A tryptophan sits near the middle of this site, its indole part of a long, mostly hydrophobic helical surface on the target, an HTH arsR-type domain-containing protein. A 92-residue minibinder lays its first and third helices along that surface.

Target sequence: MTSSPDLLFRALADPTRRALFERLCLDGEATVGALTAGAGISQPAVSKHLGILKQAGLVLDRHEGRQTHYSAQQRALAPLVDWTGRMTRFWEARFDDLEDLLKRMDQ

Starting binder: SKKEFKQIIETLDMMIDLLEETDKNVDPDFKEIVETIAELKEMVRDLKKFVKDAMRKNALDKLPEIRKIIKEIRAKLEYLLRLFRKRIAPAQ

Backbone model:
Amino acid sequence: MTSSPDLLFRALADPTRRALFERLCLDGEATVGALTAGAGISQPAVSKHLGILKQAGLVLDRHEGRQTHYSAQQRALAPLVDWTGRMTRFWEARFDDLEDLLKRMDQ
Amino acid sequence: SKKEFKQIIETLDMMIDLLEETDKNVDPDFKEIVETIAELKEMVRDLKKFVKDAMRKNALDKLPEIRKIIKEIRAKLEYLLRLFRKRIAPAQ
């Protein structure tokens, strides 16, 4: 089961959490230590953010010895992308309705 | 003509309902998105009041202003949708 749009949206709300996800998307798999090095926050805080992303399905962990490697699962964004598309279509239909009504009132 | 005014009001209520549901589910840390939703809600509610007044007065001469406000709302909504896409497509 993929995550709901609400869960995905909430997981990406925090700017630090978004930046960590973006680093993984652009740079590929990284250890918690590597991600901490540029983060400006503590390693426990980085681990907490990665855990939230993992619970949302946006990252996968891989254990190697005492190190944990994280990688991005960009395809997990599909429910949120789909929701955005449905939102767009809803609004387009409402504007079409309004235009049709205004045209009838002009005549 | 009051029938069409009523249908416009009903459509605006549907738009307000979606904006309120969207606002309810957006994390407050998305400051720009939260602010844009609030602005949109105010714009649509203001238009609704304007349309109700026009309906009461049967003022068809107000239709050009209604069209203008709708275009402004549409532009602001397009901006909101771009904010959503920007936040959810970091690899693009």

The tryptophan is target W91, met by binder M15, L18, L19 and L77. All structures and effects on binding here come from a prediction model, not from laboratory tests. Each design is compared with the baseline, the best binder so far, and substituted positions are always the binder's.

## Design 1: position 12

L to Y at position 12 replaces a first-helix leucine resting on target L98. The design is predicted to bind far worse. It yields no reliable pose, so I can only suspect that the ring is too bulky.

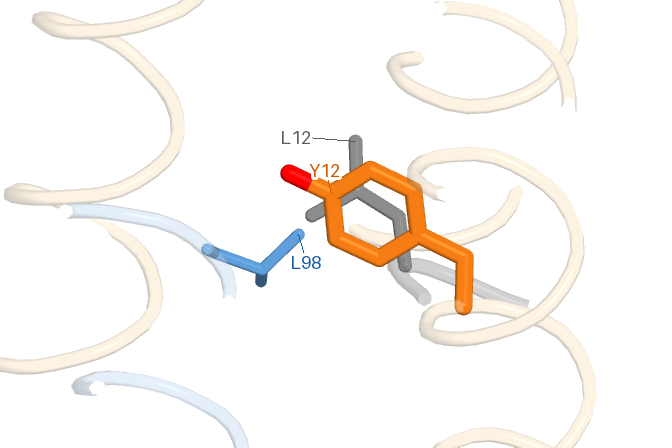
L to Y at position 12 beside target L98, with the old side chain gray, the new one orange and the target blue. Each close-up shows one of several predicted models, with close polar atoms joined by dashes; the text follows the consensus of the predictions, so the two can differ.

## Design 2: positions 12 and 15

L to M at position 12 comes with M to R at position 15. The leucine touches target L98, and the methionine target W91, R94 and F95. The pair is predicted to be strongly deleterious, and its placement is uncertain. An arginine among aromatics, beside target R94, is a plausible cause, but neither substitution is tested alone.

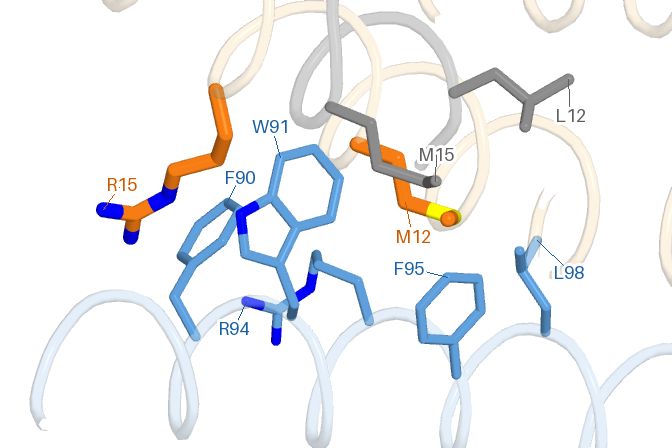
M to R at position 15 and L to M at position 12, laid onto the baseline pose near target W91, R94, F95 and L98.

## Design 3: position 22

T to I at position 22 alters a contact with target W83. The substitution is predicted to be neutral, so the starting binder remains the baseline. Isoleucine also reaches target M87, apparently to little effect.

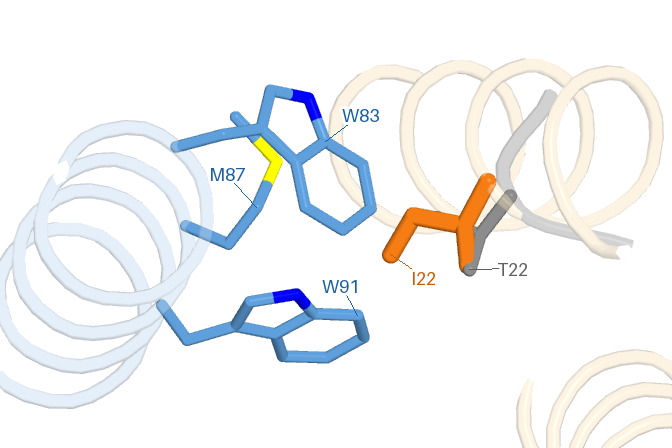
T to I at position 22, with target W83, M87 and W91.

## Design 4: positions 18 and 25

Here L to N at position 18 joins N to K at position 25. The leucine lies against target F90 and W91, while N25 only grazes target D6 and F9. This design is predicted to bind better and becomes the baseline.

N18 keeps both aromatic neighbours and hydrogen-bonds to W91, K25 leans on target W83, and binder M15 now reaches target L98. The hydrogen bond or the added packing could be responsible.

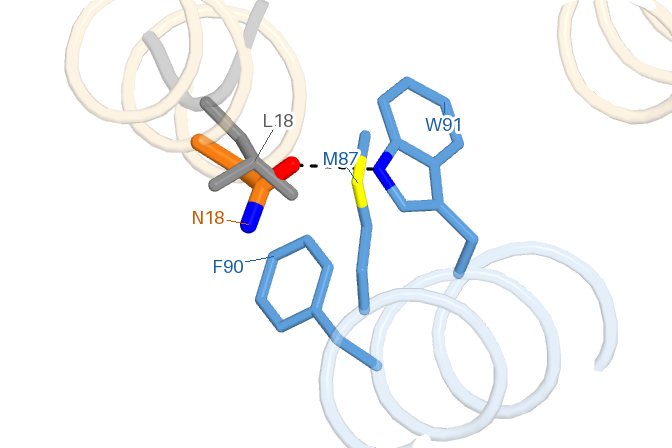
L to N at position 18, with target M87, F90 and W91.

## Design 5: positions 25 and 29

K to I at position 25 replaces the lysine on target W83, and D to K at position 29 changes a loop residue just brushing target A13. Together they are predicted to be beneficial, and both are carried forward.

I25 nestles among target P5, D6, F9 and W83, and K29 settles against A13. A branched hydrocarbon probably suits this largely nonpolar corner, though the lysine may contribute too.

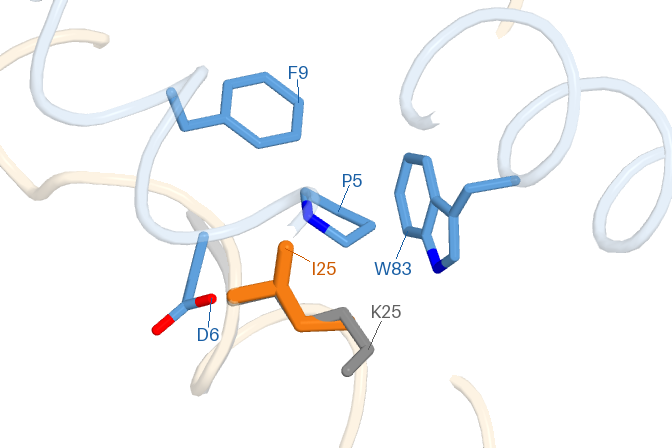
K to I at position 25, among target P5, D6, F9 and W83.

## Design 6: positions 15 and 80

M to E at position 15 is paired with L to F at position 80. The methionine covers target W91, R94, F95 and L98, whereas the leucine hardly meets target M87. The result is predicted to bind far worse, with no dependable pose. Both charges tried at position 15 accompany large losses, which suggests a need for a nonpolar side chain, although each comes with another substitution.

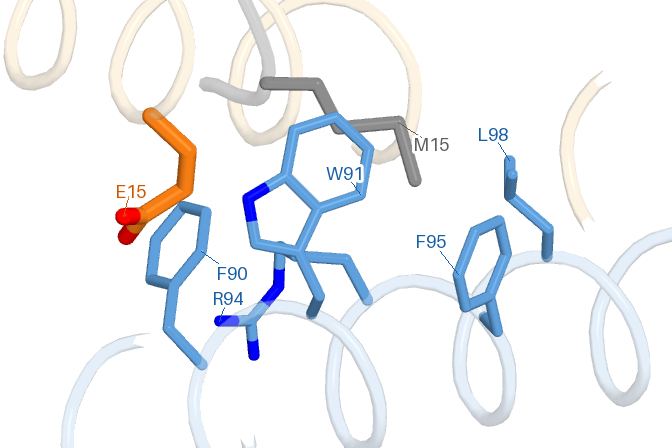
M to E at position 15, superposed on the baseline pose near target W91, R94, F95 and L98.

## Design 7: positions 8 and 84

I to Y at position 8 changes a contact with target L98 and L101, and F to Y at position 84 one with target F9, W83 and M87. The combination is predicted to be highly deleterious.

Y8 extends to target L102 and M105, while Y84 and binder L81 both lose M87. Crowding at position 8 or a partly buried hydroxyl at 84 might outweigh the new contacts.

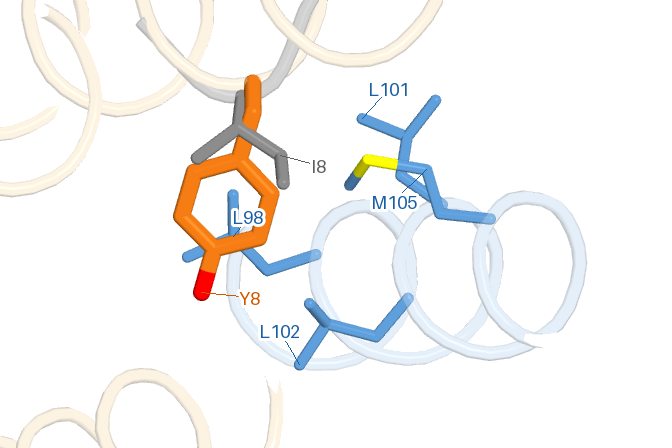
I to Y at position 8, with target L98, L101, L102 and M105.

## Design 8: positions 26 and 87

V to M at position 26 accompanies R to W at position 87. The valine sits on target F9, and the arginine lies near the like charge of target R18. Predicted binding is about the same, and the baseline stands.

M26 keeps F9 and W87 finds target L12, but binder I25 loses target P5 and binder P90 loses target F21. These losses may offset any relief of repulsion.

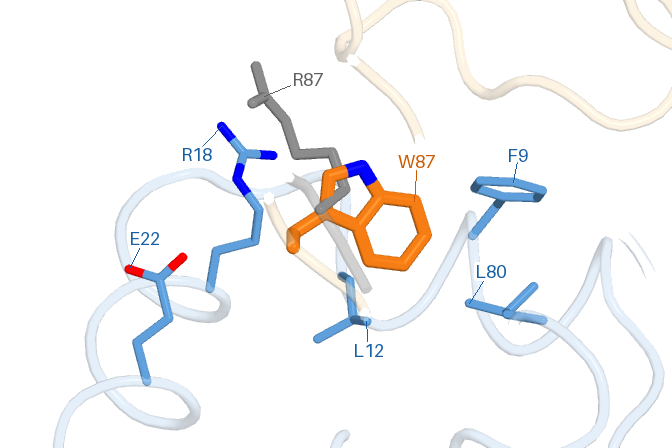
R to W at position 87, with target F9, L12, R18, E22 and L80.

## Design 9: position 26

V to W at position 26 enlarges the same loop residue on target F9. This variant is predicted to bind worse. The indole still touches F9, but binder I25 leaves target P5 and D6, and binder K29 leaves target A13. Its bulk probably displaces the neighbouring residues.

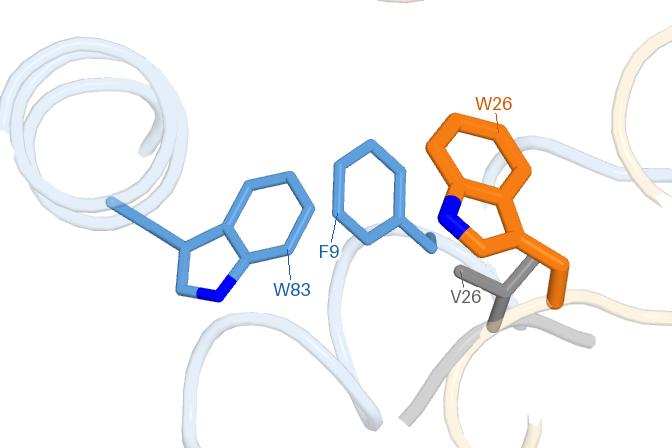
V to W at position 26, beside target F9 and W83.

## Design 10: positions 30 and 80

F to Y at position 30 is combined with L to Y at position 80. The phenylalanine contacts target F9, L12, A13 and R18, and the leucine skims target M87. The pair is predicted to be deleterious.

Y30 keeps the same partners, and Y80 has no consistent one. Nearby contacts shift both ways, and the salt bridge from binder E4 to target R104 disappears. No single cause stands out.

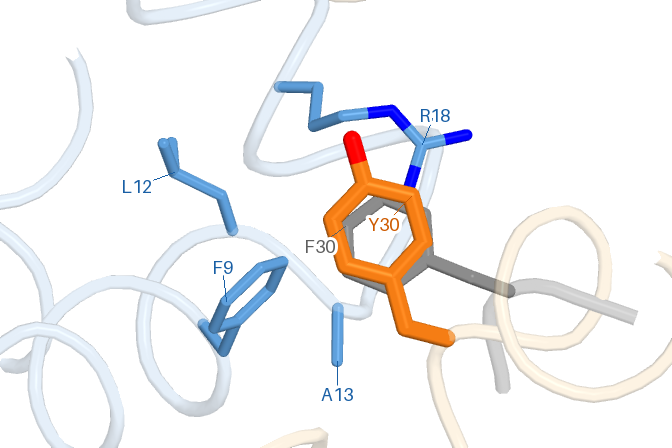
F to Y at position 30, among target F9, L12, A13 and R18.

## Design 11: position 81

L to I at position 81 reshapes a third-helix residue lying on target M87 and T88. The change is predicted to be neutral and is not kept. Isoleucine retains only M87, and binder R85 loses its hydrogen bond to T88, so the T88 contacts appear dispensable.

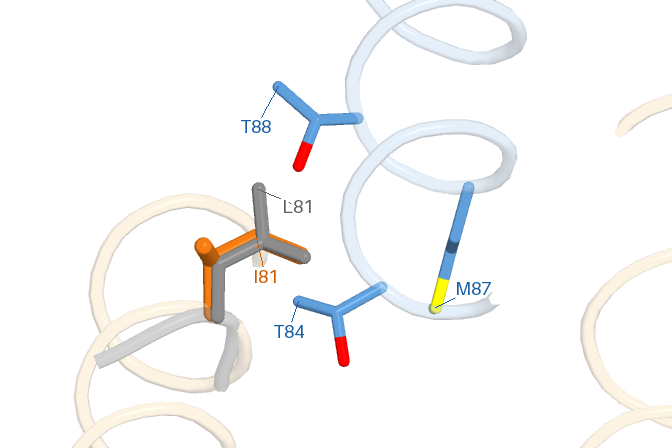
L to I at position 81, with target T84, M87 and T88.

## Design 12: positions 73 and 77

I to R at position 73 comes with L to F at position 77. Both old residues touch target F95, and the leucine also meets target W91. The design is predicted to bind about as well as the baseline, which stays.

R73 nearly leaves F95, while F77 spreads onto target M87 and T88. Binder N18 loses its packing against W91, so gains and losses may cancel.

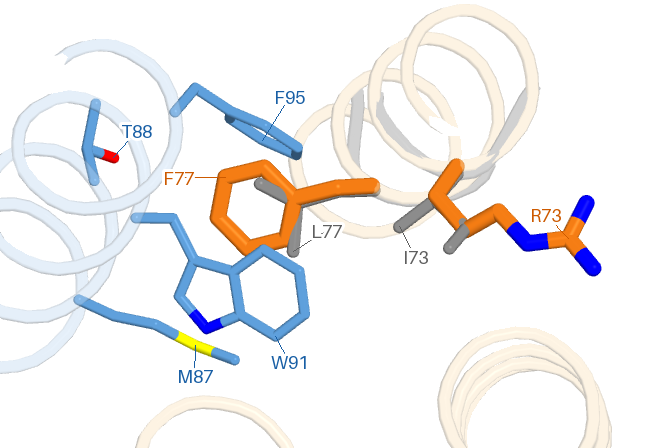
L to F at position 77 and I to R at position 73, with target M87, T88, W91 and F95.

## Design 13: position 81 again

L to V at position 81 shortens the side chain on target M87 and T88. The prediction is neutral, and leucine is retained. Valine scarcely reaches either partner, suggesting that this position bears little load.

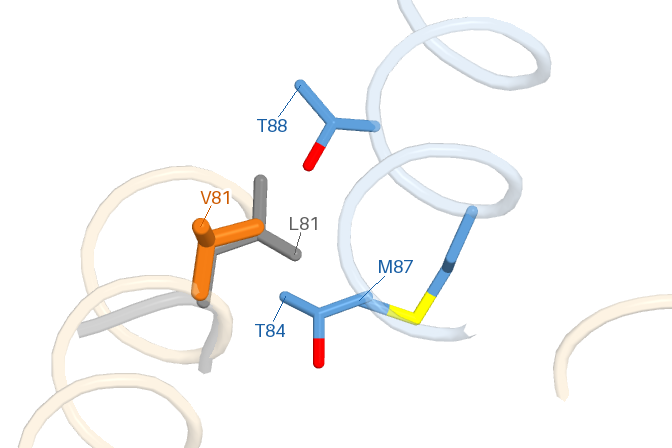
L to V at position 81, facing target T84, M87 and T88.

## Design 14: position 87

R to V at position 87 replaces the arginine close to target R18. The substitution is predicted to be beneficial and enters the baseline.

Valine makes only glancing contact with target F9, L12 and L80. In the binder's tail, P90 trades target E22 for C25, and A91 gains target L77. Removing the repulsion probably helps, but design 8 also removes it with no net gain, so a small side chain may matter in letting the tail settle.

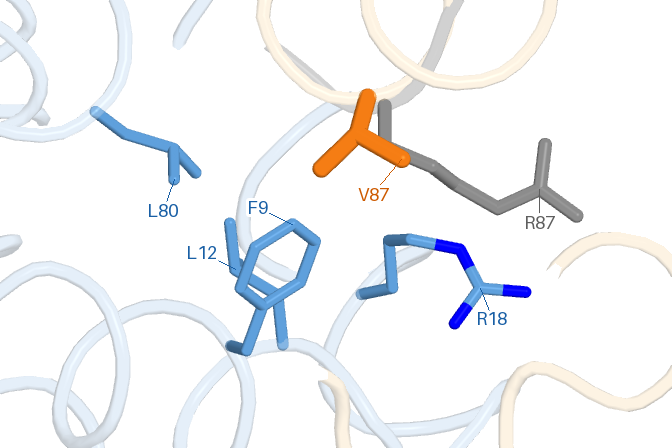
R to V at position 87, with target F9, L12, R18 and L80.

## Design 15: position 77

L to Y at position 77 puts a ring where leucine meets target W91 and F95. Binding is predicted to be essentially unchanged, and the baseline holds. Tyrosine keeps both partners and binder L40 gains W91, perhaps balanced by binder T22 and L81 losing target M87.

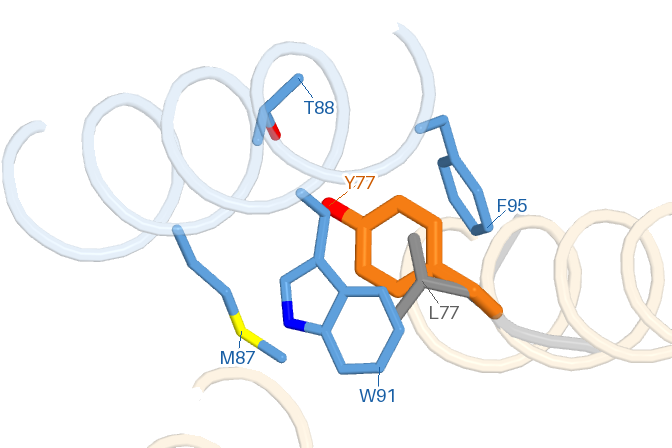
L to Y at position 77, with target M87, T88, W91 and F95.

## Design 16: position 84

F to L at position 84 removes the ring that contacts target F9, W83 and M87. This is predicted to be neutral and is not adopted. Leucine reaches the same residues, so hydrophobicity seems to matter more here than aromaticity.

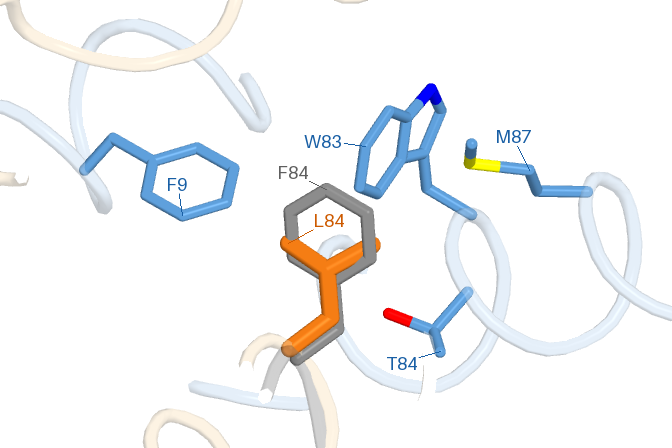
F to L at position 84, with target F9, W83, T84 and M87.

## The resulting binder

Design 14 is the best overall and is predicted to bind far better than the start. It carries L to N at position 18, N to I at position 25, D to K at position 29 and R to V at position 87.

Final sequence: SKKEFKQIIETLDMMIDNLEETDKIVDPKFKEIVETIAELKEMVRDLKKFVKDAMRKNALDKLPEIRKIIKEIRAKLEYLLRLFRKVIAPAQ

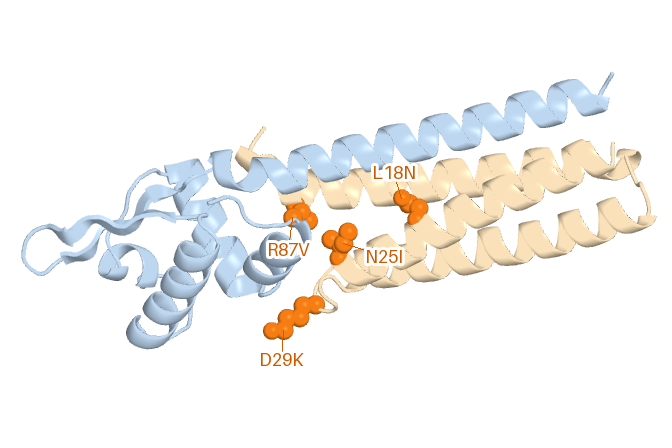
The whole final complex, target pale blue and binder pale orange, with side chains that differ from the start as orange spheres.

The predictions favor a long hydrophobic face. Binder I8, M15, I70 and L77 cover the target from W91 to L101, while binder I25, V26, F30 and F84 surround target F9. Polar groups fit where they have partners, as with binder N18 at target W91, binder E4 at target R104, and binder R67 at target E99 and D106. Near target R18, a small uncharged residue is favored at position 87.

Positions 22, 77 and 81 tolerate the replacements tried, and position 84 accepts leucine. The predictions argue against tyrosine at 12 and tryptophan at 26. Less certainly, because the evidence comes from paired substitutions, they also disfavor charge at 15, aromatics at 80, and tyrosine at 8, 30 or 84.